The binder covers an exposed β-strand edge, and the largely nonpolar surface on either side of it, in a carbonic anhydrase from Bacteroidota. All structures and binding outcomes here come from computed models of the complex, and none is measured.

Target sequence: MEFACKLAGTKLLVVLGHTACGAVKGACDDAKLGKLTGMLAKIKPAVNAVTSPEDASLRNSGNLEFVNNVAEQNVLLTIDKILKDSAVLAEMHNSGEIKIVGAMYNVHSGAVTFI

Starting minibinder, 85 residues: RLTARVYPSADDKLIFIFSDDDDDDEIEIVIFVDREDFSSHYIILANGPISKKLEKVLQKAVNFAWDIAENEDFDDIDFTTEIDD

This is the structural model for those sequences.
């Protein structure tokens, strides 16, 4: 990915999440799916970062607004992780050589919306 | 006219390369899809800034990538095609 950005003349990097995400739903429900439980734990920080609603009965996969808010937060945290983990991308970002943004794909409408 | 090149880069990973050559300012988009992260996000690279033109091309590219990644076995995907409206 880092080489592709430098060698391809990349000016924009988009982290794209999507609505009604099954993995996000699983993380919202604290699903224990055997081998998948550890992988869902990577999304849990985004679940915790979305503080509304406070009512625990509404903080689950049955509340699609909550799920989609968590998916959006996961995009933003992923951007932060990219910048922390890649010195090349961080340098390009800090110099203005590349813009790094988030977006959401609506799986029903097919629309892409930038955050 | 939007051309898509699709191929596997590893198990459960696809790379999509889109080129729009109907344009004075050629748009190129690369989409990385990785099922190992539960497909919670795609990574997209583009050769230009956000614009109405880029948004239209990106819309087509994402719709195509989603349809392929949702419905196909990654191991058998290696082709080039053209995307119409």
């Amino acid at each position: 990915m880092e080489f592709a950005c430098k060698l391809a003349g990349t000016k924009l990097l988009v982290v794209l999440g999507h609505t009604a995400c099954g993995a996000v739903k699983g993380a919202c429900d604290d699903a224990k799916l055997g081998k998948l439980t550890g992988m869902l734990a990577k999304i849990k920080p985004a679940v915790n970062a979305v503080t509304s609603p406070e009512d625990a009965s509404l903080r689950n996969s049955g509340n699609l607004e909550f799920v989609n808010n968590v998916a959006e937060q996961n995009v933003l945290l992923t951007i932060d992780k990219i910048l922390k983990d890649s010195a090349v991308l961080a340098e390009m970002h800090n110099s203005g050589e590349i813009k790094i943004v988030g977006a959401m794909y609506n799986v029903h409408s097919g629309a892409v919306t930038f955050i | 006219r939007l051309t898509a090149r699709v191929y596997p880069s590893a198990d459960d990973k696809l790379i999509f390369i889109f080129s729009d050559d109907d344009d004075d300012d050629e748009i190129e988009i690369v989409i990385f899809v990785d099922r190992e992260d539960f497909s919670s996000h795609y990574i997209i690279l583009a050769n230009g800034p956000i614009s109405k033109k880029l948004e239209k091309v990106l819309q087509k590219a994402v719709n195509f990538a989603w349809d392929i990644a949702e419905n196909e076995d990654f191991d058998d995907i290696d082709f080039t095609t053209e995307i119409d409206d």

Binder residues 42 to 46 pair with the target strand running from Lys11 to Leu16. The preceding binder loop lies near target Ala23, Met39 and Thr78, while the binder's helix crosses target Tyr105, Val112 and Phe114. Each trial mutates the best binder so far, called the baseline.

Problem 1. What does Leu45Arg/Ile50Phe/Gln59Arg do to the starting design?

Solution. It is predicted to diminish binding greatly. Binder Leu45 rests against target Cys5, Thr10 and Leu13, whereas arginine reaches Leu7 instead. Binder residue 50 loses target Phe114, and residue 59 loses its hydrogen bonds to the target backbone at Gly110 and Val112. A charge in a mostly nonpolar site is a plausible cost, but the mutations are not tested separately.

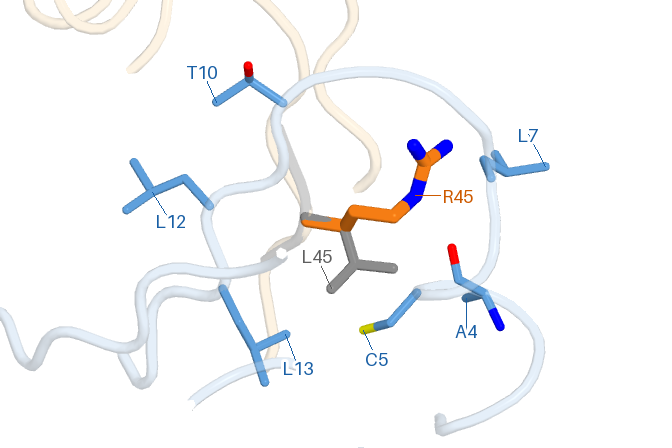
Leu45Arg, with the old side chain gray, the new one orange, and target residues including Cys5, Leu7, Thr10 and Leu13 blue. These views use one predicted model apiece and draw its polar contacts as dashes; the discussion ignores those that don't recur across predictions.

Problem 2. How does Ser39Ala/Tyr42Asp/Gln59Asn compare with the starting design?

Solution. It is predicted to bind better and becomes the baseline. On the binder's helix, the shorter Asn59 still hydrogen-bonds to the backbone of target Val112. Binder Asp42 keeps the backbone pairing with target Leu16 but gives up tyrosine's packing. Binder Ala39 only grazes the target, yet its loop neighbors gain contacts, Phe38 with target Gly22 and Leu33, and Ser40 with target Ile43. The loop may sit better, though no single mutation can take the credit.

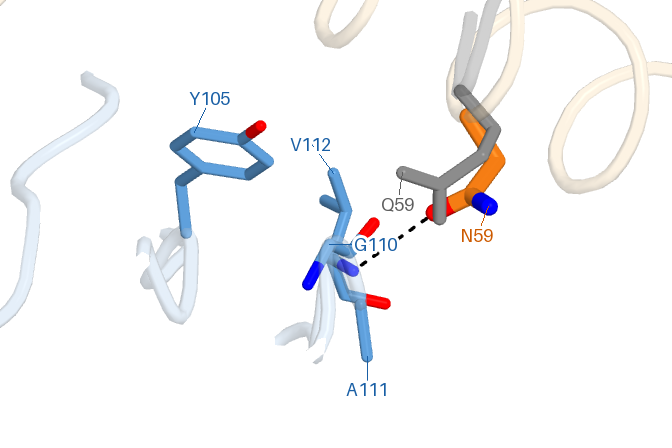
Gln59Asn beside target Tyr105, Gly110, Ala111 and Val112.

Problem 3. What follows from Asp42Gly in the binder's pairing strand?

Solution. Affinity is expected to fall. The backbone hydrogen bond to target Leu16 survives, but binder Phe38 loses target Gly22, Leu33 and Leu40. Glycine is flexible and a poor strand former, so it may loosen the strand and the adjoining loop.

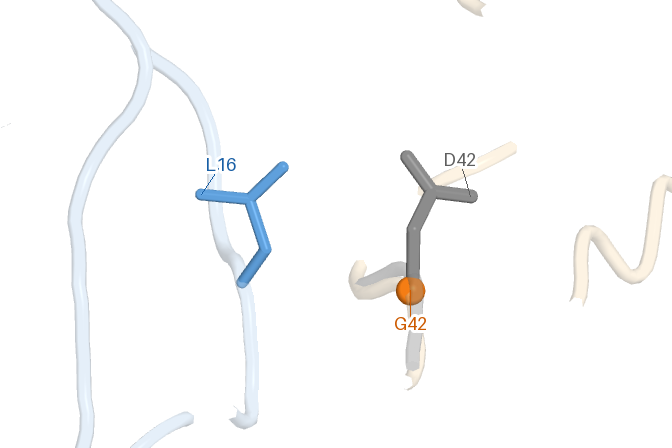
Asp42Gly opposite target Leu16.

Problem 4. How does the baseline respond to Ile43Gln/Ile44Val/Ile50Thr?

Solution. The variant is predicted to bind far worse. Binder residue 43 leaves target Met1 and Leu13, and residue 50 leaves target Leu12, Val101 and Phe114. Binder Val44 still pairs with the backbone of target Val14 but no longer nestles against that residue. Smaller or more polar side chains probably cover this hydrophobic surface poorly.

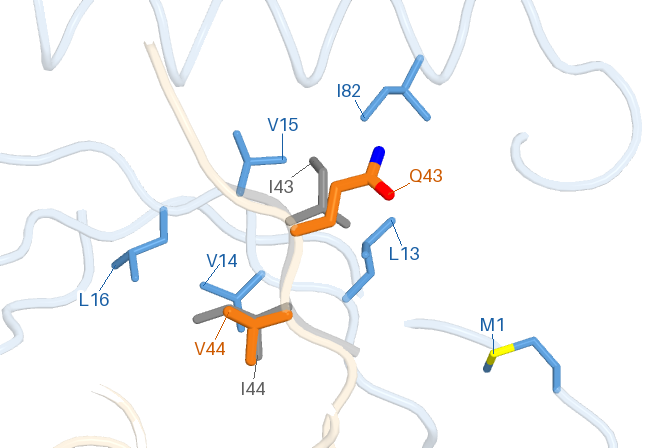
Ile43Gln/Ile44Val with target Met1 and Leu13 through Leu16.

Problem 5. Does His41Phe, just before the pairing strand, help or hurt?

Solution. This mutation is expected to reduce affinity sharply. Binder His41 lies against target Val15 and Thr78. Phenylalanine leaves both for target Leu16, with which it also forms a backbone hydrogen bond, and binder Phe38 loses target Gly22, Ala23 and Leu33. The larger ring may not fit where histidine sits.

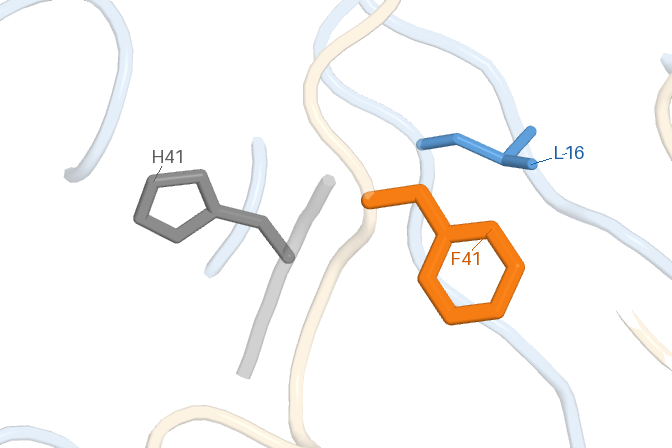
His41Phe near target Leu16, with the old binder laid onto the new pose.

Problem 6. What is the effect of His41Leu/Asp42Leu/Leu45Met?

Solution. Together they are predicted to diminish binding. Locally, binder Leu41 adds target Val75, binder Leu42 adds packing against target Leu16, and binder Met45 trades target Cys5 for Phe3. Binder Phe38 sheds the same partners as in the previous trial. These mixed changes offer no clear explanation.

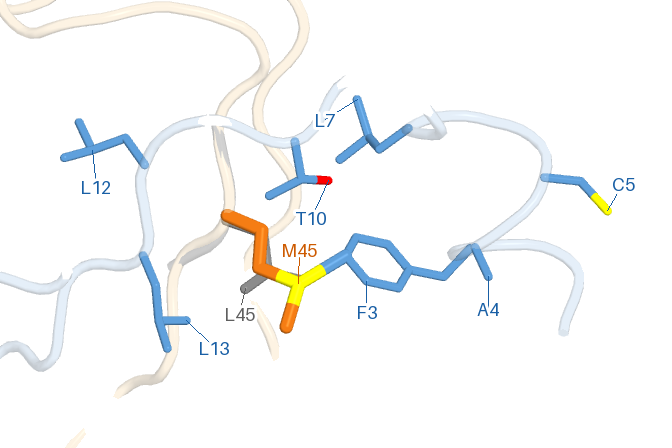
Leu45Met among target Phe3, Cys5, Thr10 and Leu13.

Problem 7. How does His41Lys fare?

Solution. It is predicted to bind worse. Lysine retains histidine's contacts with target Val15 and Thr78, while binder Phe38 again loses target Gly22, Ala23 and Leu33. A flexible, charged chain may be costly to hold in this fairly nonpolar spot.

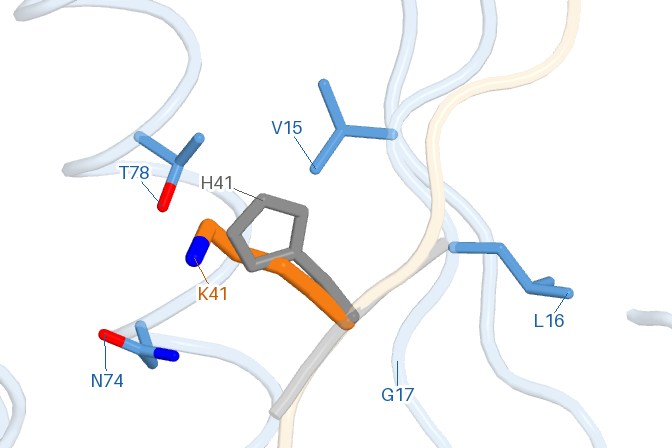
His41Lys beside target Val15, Asn74 and Thr78.

Problem 8. What happens with Asp42Lys/Ile50Val/Leu58Val?

Solution. A large reduction in affinity is expected. Binder Lys42 still pairs with target Leu16, and binder Val58 still meets target Phe114. Binder Val50, however, loses target Leu12, Val101 and Phe114 and merely brushes Lys99. Threonine behaves the same way in trial 4, which suggests that this patch needs isoleucine's reach, although neither trial isolates the position.

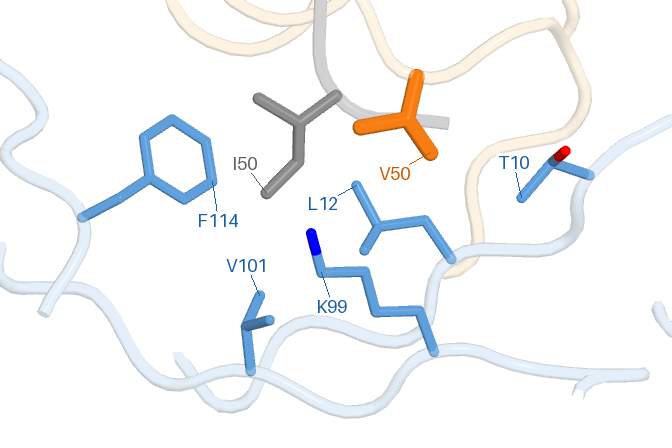
Ile50Val with target Leu12, Lys99, Val101 and Phe114.

Problem 9. Where does Phe38Leu/Ala39Val/Leu54Val stand against the baseline?

Solution. The combination is predicted to diminish binding. Binder Phe38 spreads across target Gly22, Ala23, Leu33, Leu36, Met39 and Leu40, of which leucine keeps only Ala23 and Leu36. Both new valines stay peripheral, like the residues they replace, and binder Leu58 shifts from target Phe114 to Val112. The cost could lie in either the loop or the helix.

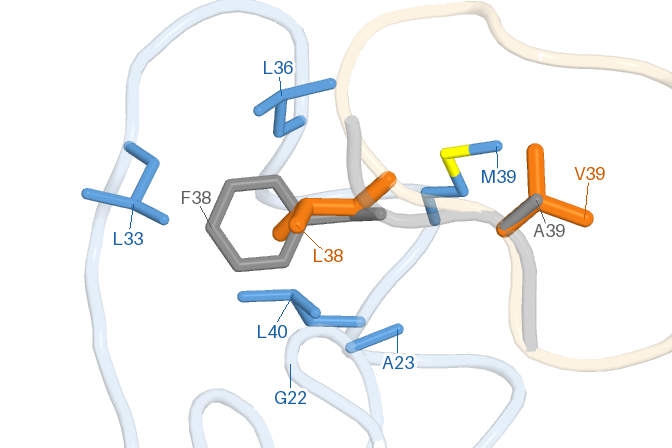
Phe38Leu/Ala39Val near target Ala23, Leu33, Leu36 and Met39.

Problem 10. What does Ser40Ile do in the same binder loop?

Solution. It is expected to reduce affinity. Binder Ser40 touches target Ile43 and hydrogen-bonds to target Asn74. Isoleucine adds contact with target Met39 but has no hydroxyl, and the added nonpolar surface apparently fails to repay the lost bond.

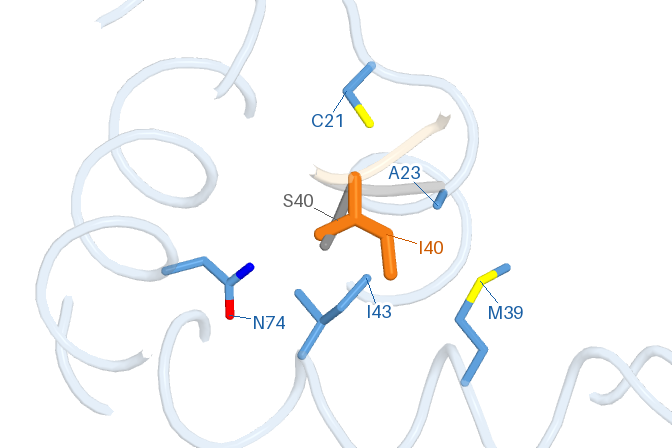
Ser40Ile beside target Met39, Ile43 and Asn74.

Problem 11. How does Ile44Val/Leu58Val/Trp66Phe perform?

Solution. This design is predicted to bind worse. Binder Val44 preserves isoleucine's contacts, but Val58 scarcely reaches target Phe114. Binder Phe66 keeps target Tyr105 and gains Leu16, while losing His18 and Val107. The smaller helix side chains probably span the target's sheet less well.

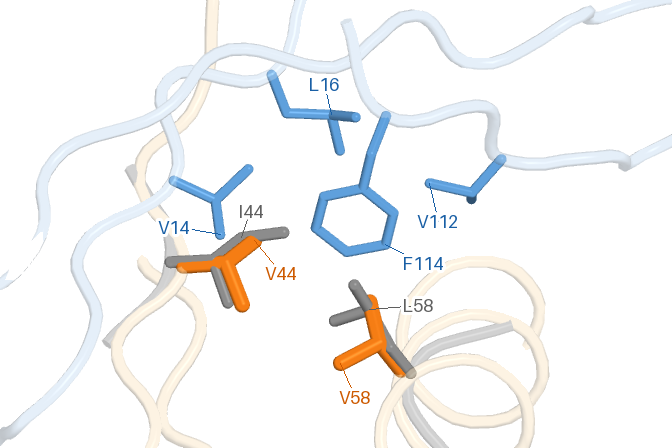
Ile44Val/Leu58Val with target Val14, Leu16, Val112 and Phe114.

Problem 12. What comes of His41Pro?

Solution. It is predicted to boost binding and is carried into the new baseline. Proline keeps target Val15 and Thr78 and adds Leu16 and Val75. Farther away, binder Val30 and Phe32 gain target Lys6, and Phe32 also meets target Phe3. A compact, rigid ring may both fill the site and steady the entry to the strand. Binder Phe38 loses target Gly22, Ala23 and Leu33 here too, so that loss alone cannot explain the other results at position 41.

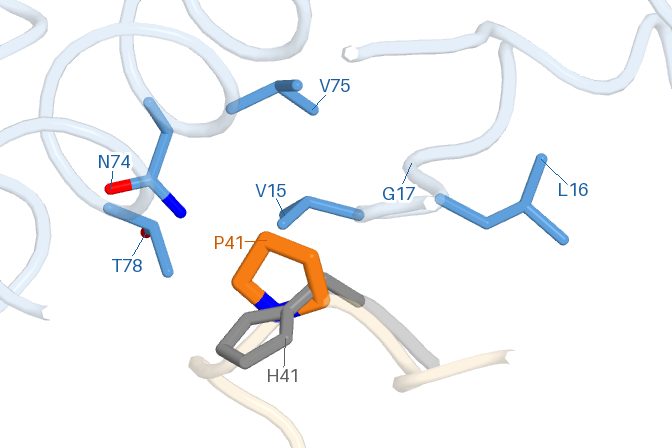
His41Pro among target Val15, Leu16, Val75 and Thr78.

Problem 13. With binder Pro41 in place, what does Phe38Glu do?

Solution. Predicted binding is about unchanged. Phenylalanine's contact with target Met39 gives way to glutamate's with target Ala23. The ring has already lost most of its partners in this baseline, which may be why it is dispensable.

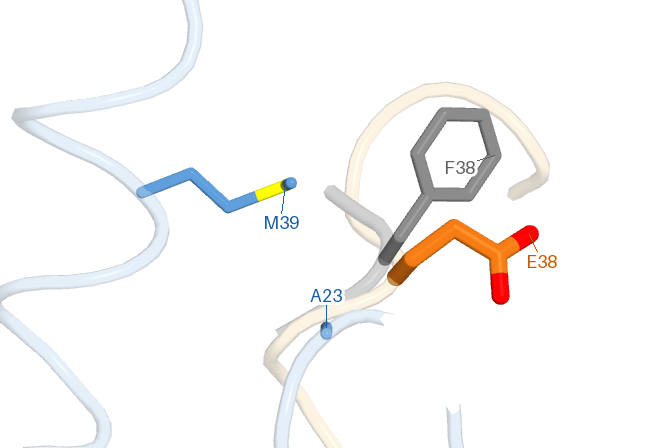
Phe38Glu near target Ala23 and Met39.

Problem 14. How does Ser9Pro/Leu58Phe/Asn63Asp affect the baseline?

Solution. It is expected to reduce affinity. Binder Phe58 keeps target Phe114 and adds Val14 and Val112. Binder Asp63 still hydrogen-bonds to target Tyr105, but loses asparagine's packing and its bond to the backbone of target Gly110, plausibly because aspartate lacks the amide donor. Binder residue 9 has no lasting target contact before or after, though proline could disturb its strand.

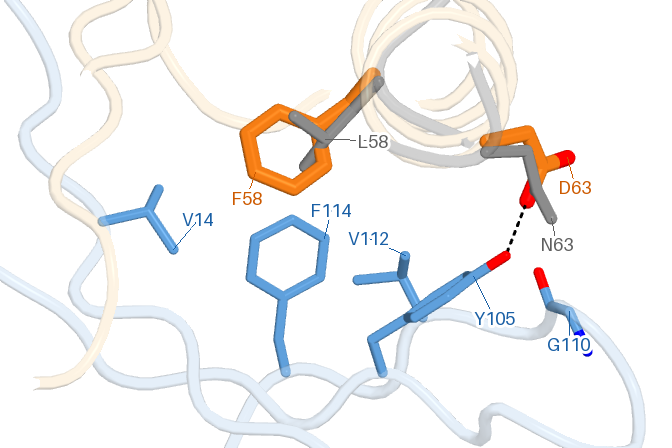
Leu58Phe/Asn63Asp with target Val14, Tyr105, Gly110, Val112 and Phe114.

Problem 15. What about Asn47Glu, just after the pairing strand?

Solution. The mutant is predicted to bind much worse. Binder Asn47 only skims target Gly9 and Lys11, and glutamate only skims target Ala8, so local contacts do not explain the size of the effect. Binder Val30 and Phe32 lose their hold on the target helix bearing Phe3 and Lys6. Asparagine may support a turn that positions the binder's sheet.

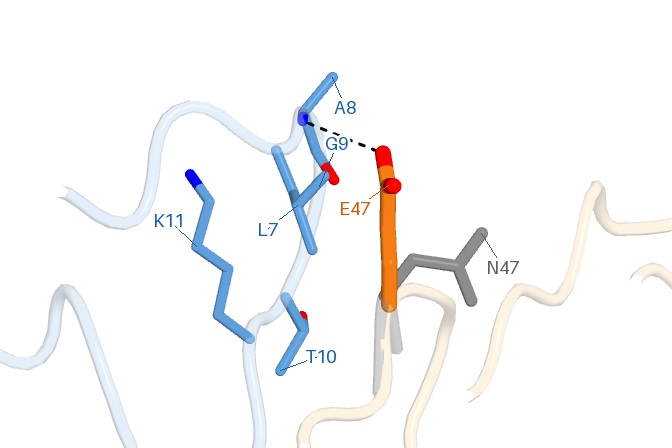
Asn47Glu beside target Ala8, Gly9 and Lys11.

Problem 16. What results from Ser9Pro/Leu58Phe/Asp85Asn?

Solution. These mutations are predicted to diminish binding. Binder Phe58 again adds target Val14 and Val112, while binder residues 9 and 85 make no lasting target contact. Since binder Asn63 is retained, suspicion falls on the mutations shared with trial 14, but crowding by phenylalanine cannot be separated from strand disruption by proline.

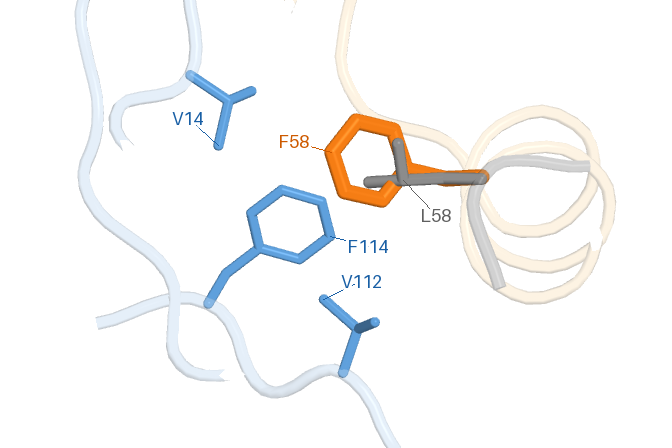
Leu58Phe against target Val14, Val112 and Phe114.

The best design comes from trial 12. It carries Ser39Ala/His41Pro/Tyr42Asp/Gln59Asn, has a confidently modelled interface, and is predicted to bind far better than the start.

Final sequence: RLTARVYPSADDKLIFIFSDDDDDDEIEIVIFVDREDFASPDIILANGPISKKLEKVLNKAVNFAWDIAENEDFDDIDFTTEIDD

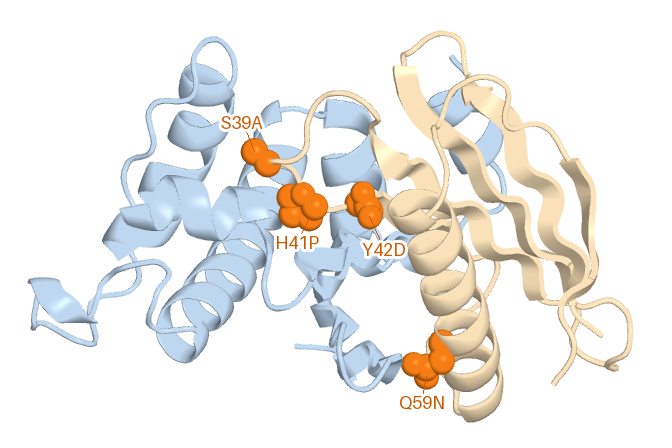
The whole final complex, with the target pale blue, the binder pale orange, and side chains that differ from the start as orange spheres.

The predictions favor a binder strand paired with target Lys11 to Leu16 and flanked by well-fitted hydrophobic side chains. Binder Ile43, Ile44 and Leu45 cover that strand, Ile50 reaches target Leu12 and Phe114, and Val30 and Phe32 meet the target's first helix. At the ends of the binder strand, the models prefer compact Pro41 and Asn47. Position 42 pairs through its backbone and accepts aspartate, while position 38 tolerates glutamate once Pro41 is present.

On the binder's helix, the favored design places nonpolar Leu58, Val62 and Trp66 over the target's sheet, with the amides Asn59 and Asn63 bonding to the target backbone. The predictions argue against phenylalanine or lysine at binder position 41, isoleucine at 40, glycine at 42 and glutamate at 47. With less certainty, because those mutations come in groups, they also disfavor shrinking the central hydrophobic side chains or making them polar.